Q: The target is the molybdopterin synthase sulfur carrier subunit from the Terrabacteria group: MASIRIPNVLRHHTEGARSVTVSASTVGEALEALFKQHPSLRDSLIPKSGDIFEAVNLFLNDTDIGSADRLDTQVSEGDSITILPAMAGG

The starting antibody Fv, numbered sequentially along each chain, is: VH: QVQLQQSGAELVKPGASVKLSCTPSGFGSSITNYQWVKQRPEQGLEWIGRISTDSGRIKYDPKFQGKATITADTSSNTAYLQLSSLTSEDTAVYYCASLEFRRSIDPIKMYWGQGTTVTVSS VL: DIEMTQSPSSLGVSVGEKVTMSCKSSQNYVGNEMASFLTAWYQQKPGQSPKLLIYWLSTRESGVPDRFTGTGSGTDFTLTISSVKAEDLAVYYCQQLYGTHYTFGAGTKLELK

Structure prediction before any mutation:
């Protein structure tokens, strides 16, 4: 099980939850599991282009996942994924 | 405390290239995102682009495609901005800035370099 | 592509006054929460580097006094200084961070009368 950390400003999409626990093998699978649980979060985070990285930074633990090629990054038990909206130039 | 140290002022001729540098000092080894901002004399700010040294991801404002090249050397933890085919429109102060992401959900901190003046004259 | 129109271009104030300045995006992001949210405000004093004041529409960076408040929705964004101090004399820039352009406004200069 991995956790996905939700910033304060997006918690109205997760009923106030600070994190969502998912079962997934990759970062991409974890995001899809999150969006299945909270479809309005998908609508907020995914632009029409389909590229989440237009508006969002993703971190696996402390490491920046900078592109769609990195969505296949393996996720282990106890890992933490952080969703962080773009800020101040990126 | 983190400080971003930028390279010194440049006086260059039209048509030349210049490469500016930005290096964190103090306890800045955790800095992994760098951006560049242009400011012409007595004018406003223009965002050039950014690089993430963790992912290698680079983003440019379309206006600077072909003019600016952003790179980094992870071994020296230094970011670079190269400007090519210089004209008088490139005369400006160039700032680097970085975001420090924290493990906790504390507010992030943004750091700025002192600026590098580039003067293009014949 | 995106223009950020700041108004006024300059503003004369007295210490202690409440100041409001505006930033308007040329892009209509109706129905996209993230576009409205991804805005920032910067302060630049004469001869100094810019300083981030506010990001994510209304979040103050660490150390920014609570007299600075960011608000807005849709394409309209506002920076308010509840009681101006002499140290607040600067140019203020807004920036929108959505899409392919991270565009700054042209700035609002705050000066003492």
């Amino acid at each position: 099980m991995a956790s996905i950390r939700i910033p304060n400003v997006l918690r109205h999409h997760t009923e106030g939850a600070r994190s969502v626990t998912v079962s997934a093998s990759t970062v991409g699978e974890a995001l899809e599991a999150l969006f299945k649980q909270h479809p309005s979060l998908r609508d907020s985070l995914i632009p029409k282009s389909g590229d989440i990285f237009e508006a969002v930074n993703l971190f696996l633990n402390d490491t920046d996942i900078g592109s769609a090629d990195r969505l296949d990054t393996q996720v282990s038990e106890g890992d933490s994924i952080t969703i962080l909206p773009a800020m101040a130039g990126g | 405390q983190v400080q971003l140290q930028q390279s010194g002022a440049e006086l260059v001729k039209p048509g030349a290239s210049v490469k500016l540098s930005c290096t964190p000092s103090g306890f800045g080894s955790s800095i992994t995102n760098y951006q560049w901002v242009k400011q012409r004399p007595e004018q406003g700010l223009e965002w050039i682009g950014r690089i993430s040294t963790d992912s290698g991801r680079i983003k440019y404002d379309p206006k600077f495609q072909g003019k600016a090249t952003i790179t980094a050397d992870t071994s020296s933890n230094t970011a670079y901005l190269q400007l090519s085919s210089l004209t008088s429109e490139d005369t400006a102060v160039y700032y680097c800035a970085s975001l420090e992401f924290r493990r906790s959900i504390d507010p992030i901190k943004m750091y700025w370099g002192q600026g590098t003046t580039v003067t293009v004259s014949s | 592509d995106i223009e950020m129109t700041q108004s006024p271009s300059s503003l004369g104030v007295s210490v202690g006054e409440k100041v409001t300045m505006s930033c308007k995006s040329s892009q209509n992001y109706v129905g996209n929460e993230m576009a409205s949210f991804l805005t920032a405000w910067y302060q630049q004093k004469p001869g100094q580097s810019p300083k981030l004041l506010i990001y994510w529409l209304s979040t103050r960076e660490s150390g920014v006094p609570d007299r600075f408040t960011g608000t807005g929705s849709g394409t309209d964004f506002t920076l308010t200084i509840s009681s101006v101090k002499a140290e607040d004399l600067a140019v203020y820039y807004c920036q929108q961070l959505y899409g392919t352009h991270y565009t700054f406004g042209a700035g609002t200069k705050l000066e003492l009368k």

A: All structures and binding outcomes here are computational predictions, and none has been measured.

Q: What does VH I105L do in CDR-H3?

A: It is predicted to impair binding. Neither side chain holds a steady contact with the target. Elsewhere, contacts shift around target Ala88 and VL Phe37 loses target Pro85, but the cause is unclear. The starting design remains the template.

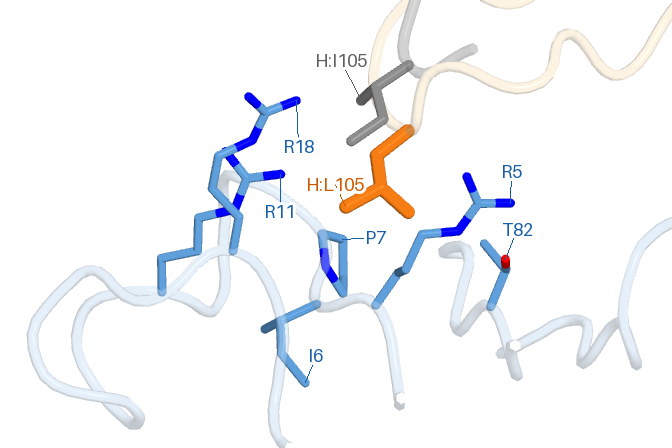
VH I105L near target Arg5, Ile6 and Pro7, with the old side chain gray, the new one orange and target residues blue. Dashes in these pictures mark polar contacts in a single prediction; the text counts only contacts that most of the models share.

Q: And VH S52D, in CDR-H2?

A: Predicted binding is essentially unchanged, so the template stays. The serine's hydrogen bond to target Asp64 gives way to a close approach of like charges. A new hydrogen bond from VH Arg50 to the backbone of target Gly90 may compensate.

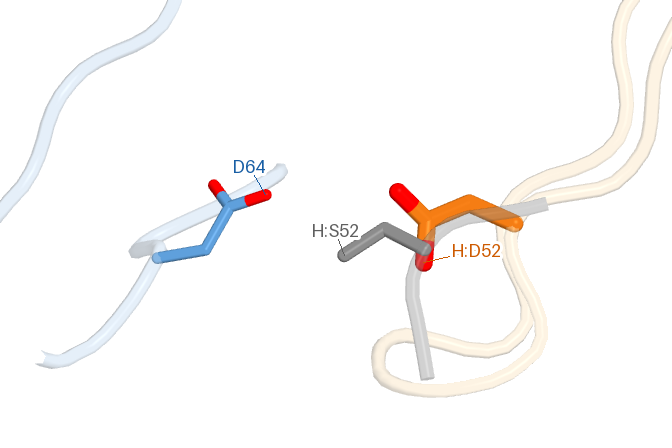
VH S52D beside target Asp64.

Q: What about VH Q35G, in CDR-H1?

A: This is predicted to impair binding severely and is dropped. The glutamine hydrogen-bonds to the backbone of target Ala88 and rests against Gly89, in the C-terminal tail. Glycine has no side chain to do either, which may be why the mutant has no reliable modelled pose.

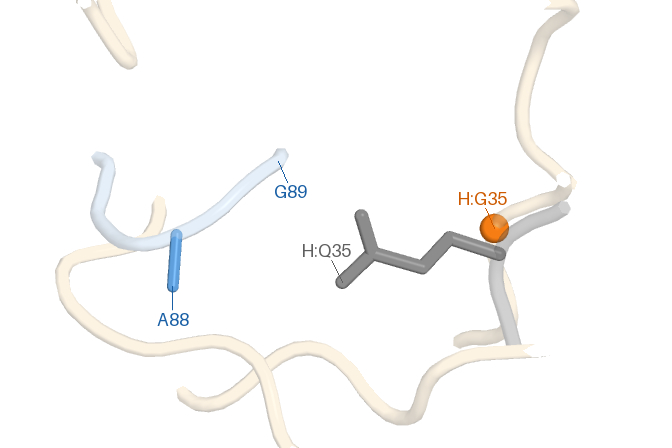
VH Q35G laid onto the earlier pose, with target Ala88 and Gly89.

Q: How does VL F37A fare in CDR-L1?

A: It is predicted to impair binding, and the phenylalanine stays. The ring lies against target Val9 and Pro85, a nonpolar patch that alanine is probably too small to cover. The mutant's pose is uncertain.

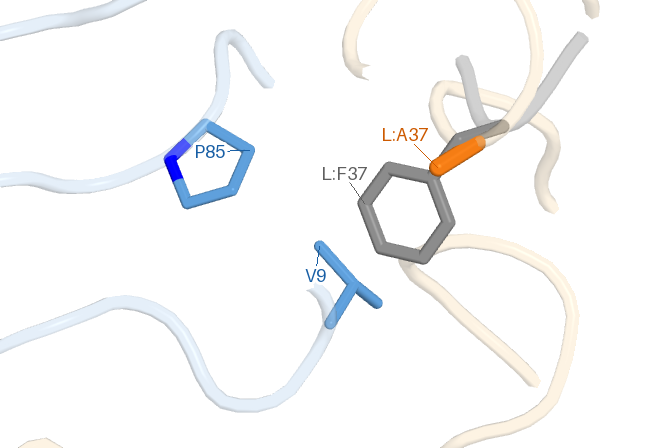
VL F37A with target Val9 and Pro85.

Q: What about VL E33P + F37L + L97T, across CDR-L1 and CDR-L3?

A: Together they leave predicted binding about level and are not adopted. VL Pro33 touches target Ser44 but lacks the glutamate's hydrogen bonds to His12, His13 and Ser44. VL Leu37 still covers target Val9 and Pro85, while VL Thr97 keeps target Ala88 and loses Met87 and Gly89. New contacts from VH Ile105 to target Pro7 and Leu84 may offset the losses.

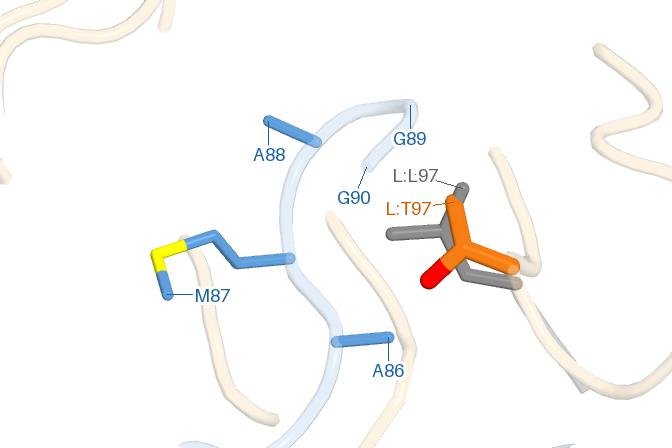
VL L97T beside the target tail, Ala86 to Gly90.

Q: What happens with VH D54S, in CDR-H2?

A: It is predicted to improve binding and becomes the template. The aspartate sits against target Asp64, which serine only grazes, so relief of charge repulsion is plausible, although S52D tolerates a similar pairing. VH Trp47 also gains a hydrogen bond to the backbone of target Gly89, and VH Ile105 reaches target Pro7 and Thr82.

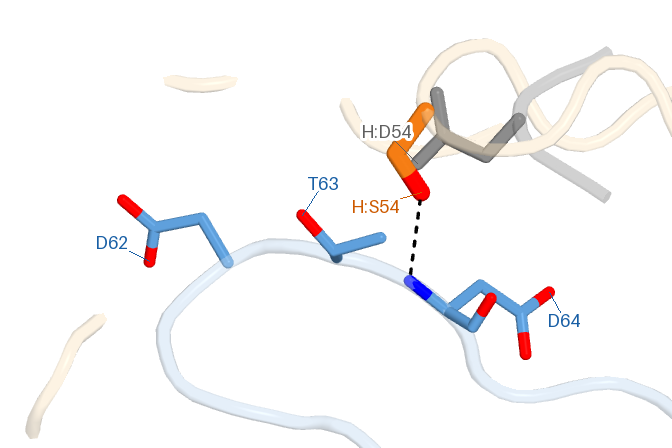
VH D54S with target Asp62, Thr63 and Asp64.

Q: And VH F101Y, in CDR-H3?

A: It makes no appreciable difference to predicted binding and is set aside. Phenylalanine contacts target Phe59 and Leu84. Tyrosine keeps Leu84, and its hydroxyl finds no hydrogen-bond partner on the target.

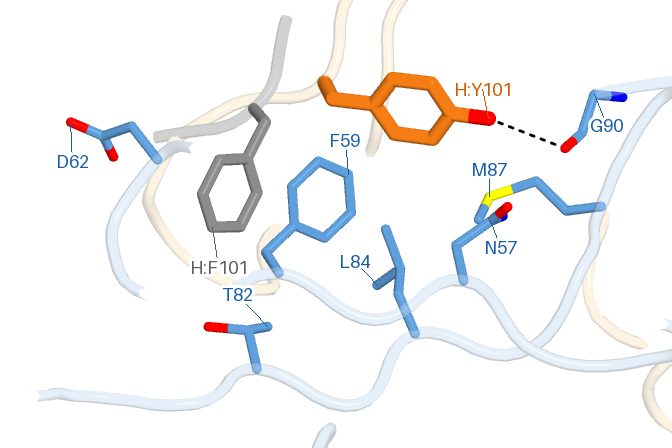
VH F101Y among target residues including Phe59, Leu84 and Met87.

Q: What of VH F101I + VH R103Y + VL Y102F, in the two CDR3 loops?

A: The combination is predicted to impair binding greatly and is discarded. In the template, VH Phe101 meets target Phe59 and Leu84, VH Arg103 forms a backbone hydrogen bond with target Arg5, and VL Tyr102 hydrogen-bonds to the backbone of target Met87 and Gly90. The mutant cannot be placed reliably, and this result alone singles out no substitution.

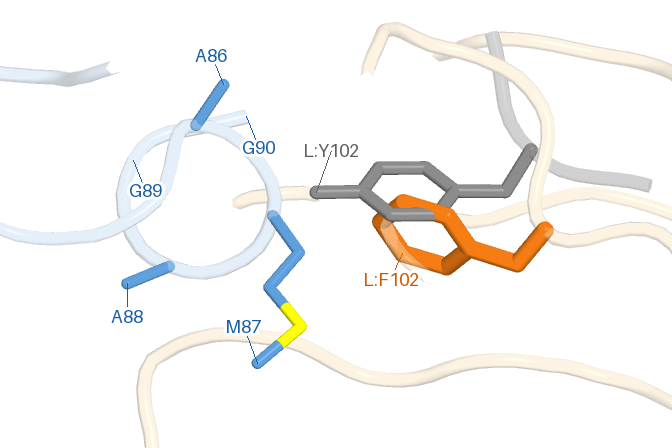
VL Y102F, from the combined mutant, with target Ala86 to Gly90.

Q: And VL Y102F alone?

A: This too is predicted to impair binding greatly, again without a trustworthy pose, so tyrosine stays. Phenylalanine keeps the ring that lies along target Met87, Gly89 and Gly90 but lacks the hydroxyl, suggesting that the hydrogen bonds anchor the tail. This substitution could by itself account for the previous result.

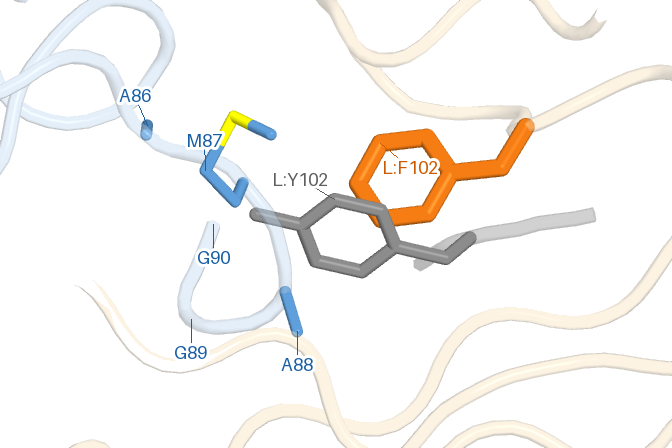
VL Y102F alone, with target Ala86 to Gly90.

Q: What does VL N32Q do in CDR-L1?

A: Predicted binding holds about steady, and the template is unchanged. Asparagine touches target Ser44, while the longer glutamine has no consistent partner, so that contact seems dispensable.

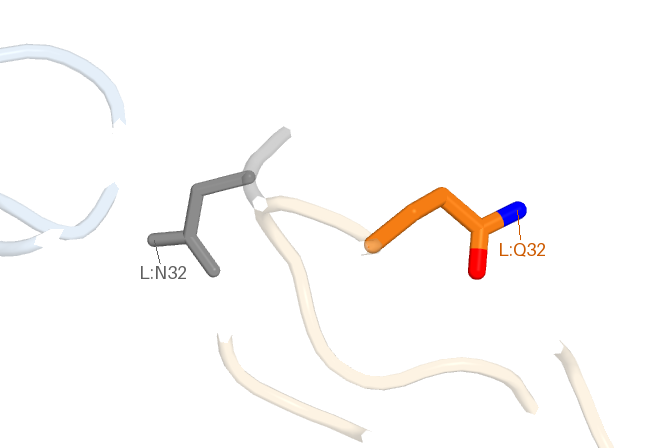
VL N32Q with the old binder laid onto the new pose and no target residue close enough to draw.

Q: What about VH S52F?

A: The substitution is predicted to improve binding and joins the template. Serine's hydrogen bond to target Asp64 goes, but the ring spreads over Asn57, Phe59 and Asp64, and VH Ser55 now hydrogen-bonds to that aspartate. The extra buried surface probably helps, and as with S52D, the original bond appears replaceable.

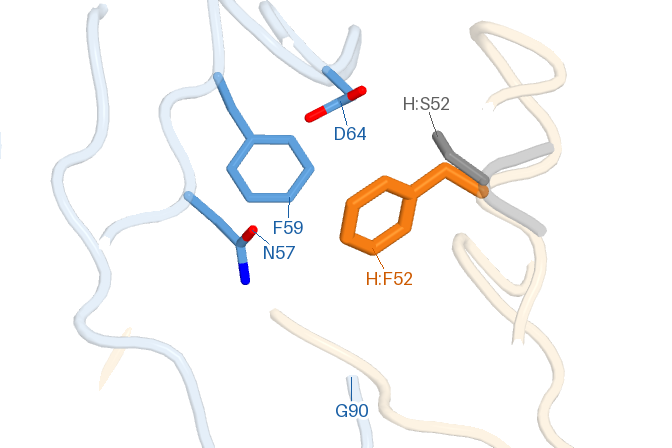
VH S52F with target Asn57, Phe59, Asp64 and Gly90.

Q: How does VH R50A + VL V30L + VL W56M turn out, in CDR-H2, CDR-L1 and CDR-L2?

A: It is predicted to impair binding sharply and is not kept. VH Ala50 lacks the arginine's contact with target Gly90, while VL Leu30 newly reaches target Glu54. VL Met56 retains target Val9 and Pro85 but loses the tryptophan's contacts with Pro7, Leu84 and Met87 and its hydrogen bond to the Pro85 backbone. The pose moves, and VH Gln35 and VH Trp47 lose their hydrogen bonds to the tail. No single substitution can be blamed.

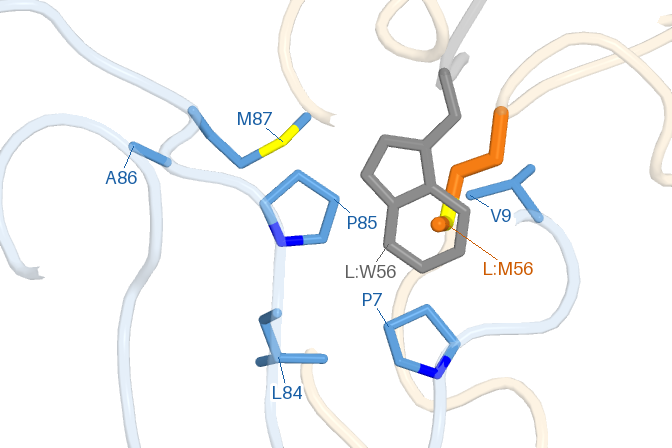
VL W56M with target Pro7, Val9 and Leu84 to Met87.

Q: And VH S54G + VH F101Y + VL L97Y?

A: This mutant is predicted to improve binding and becomes the template. VH Gly54 gives up the serine's hydrogen bonds to the backbone of target Asp62 and Asp64. VH Tyr101 keeps target Phe59 and adds Leu84, Met87 and a backbone hydrogen bond with Arg5. Where leucine only brushes the target, VL Tyr97 rests on Ala55 and Ala86 and hydrogen-bonds to the Glu54 backbone. The credit cannot be divided, and F101Y alone is neutral on an earlier template.

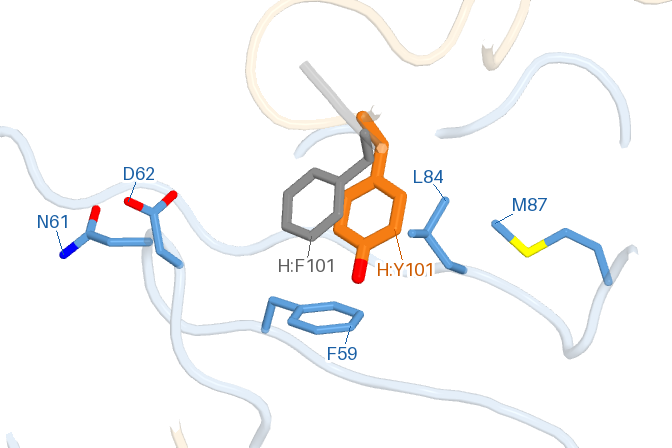
VH F101Y, from the combined mutant, near target Phe59, Leu84 and Met87.

Q: What does VL N32Y do?

A: A large impairment of binding is predicted, so asparagine stays. In this template it hydrogen-bonds to the backbone of target Ile46. Tyrosine bonds to the Leu45 backbone instead and contacts Leu45, Ile46 and Pro47, but VH Trp47 and VH Arg50 lose their hydrogen bonds to target Gly89 and Gly90. The bulky ring may disturb the grip on the tail.

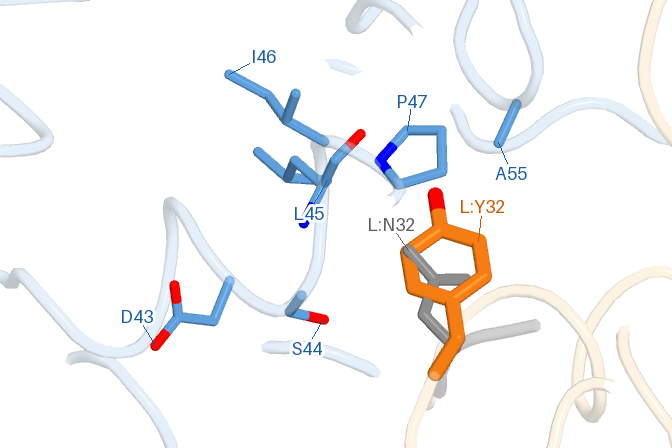
VL N32Y beside target Asp43 to Pro47 and Ala55.

Q: And VH M110E, in CDR-H3?

A: It is predicted to impair binding and is left out. Both side chains only skim target Ala88, but VH Leu99 loses that residue and VH Tyr101 loses target Met87. A charge beside this nonpolar stretch may be unfavorable.

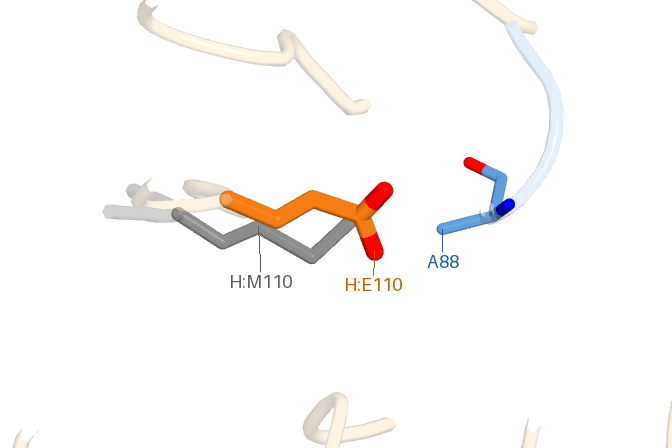
VH M110E near target Ala88.

Q: Which design is best overall?

A: The one carrying VH S52F + VH D54G + VH F101Y + VL L97Y. It has a confidently modelled interface and is predicted to bind far better than the start: VH: QVQLQQSGAELVKPGASVKLSCTPSGFGSSITNYQWVKQRPEQGLEWIGRIFTGSGRIKYDPKFQGKATITADTSSNTAYLQLSSLTSEDTAVYYCASLEYRRSIDPIKMYWGQGTTVTVSS VL: DIEMTQSPSSLGVSVGEKVTMSCKSSQNYVGNEMASFLTAWYQQKPGQSPKLLIYWLSTRESGVPDRFTGTGSGTDFTLTISSVKAEDLAVYYCQQYYGTHYTFGAGTKLELK

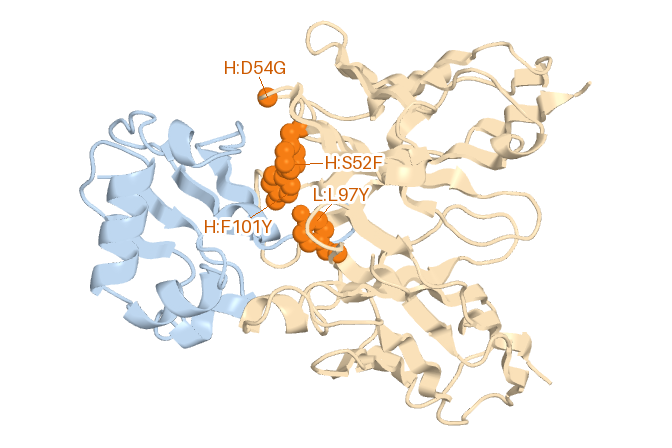
The final complex, with the target pale blue, the binder pale orange and side chains that differ from the start as orange spheres.

Q: What does this target want from a binder?

A: The predictions chiefly favor polar groups that grip the backbone of the target's tail, Met87 to Gly90. Glutamine at VH 35 and tyrosine at VL 102 have the clearest support, alongside hydrogen bonds from VH Trp47 and VH Arg50.

They also favor substantial hydrophobic side chains, such as VL Phe37 and VL Trp56, over target Val9 and Pro85, and an aromatic ring at VH 52 against target Asn57 and Phe59. Near target Asp64, a small neutral residue suits VH 54. Tyrosines at VH 101 and VL 97 fit well, though their benefit appears only in a combined mutant.

The predictions disfavor removing the tail's hydrogen-bond partners, alanine at VL 37, tyrosine at VL 32, glutamate at VH 110 and, for unclear reasons, leucine at VH 105.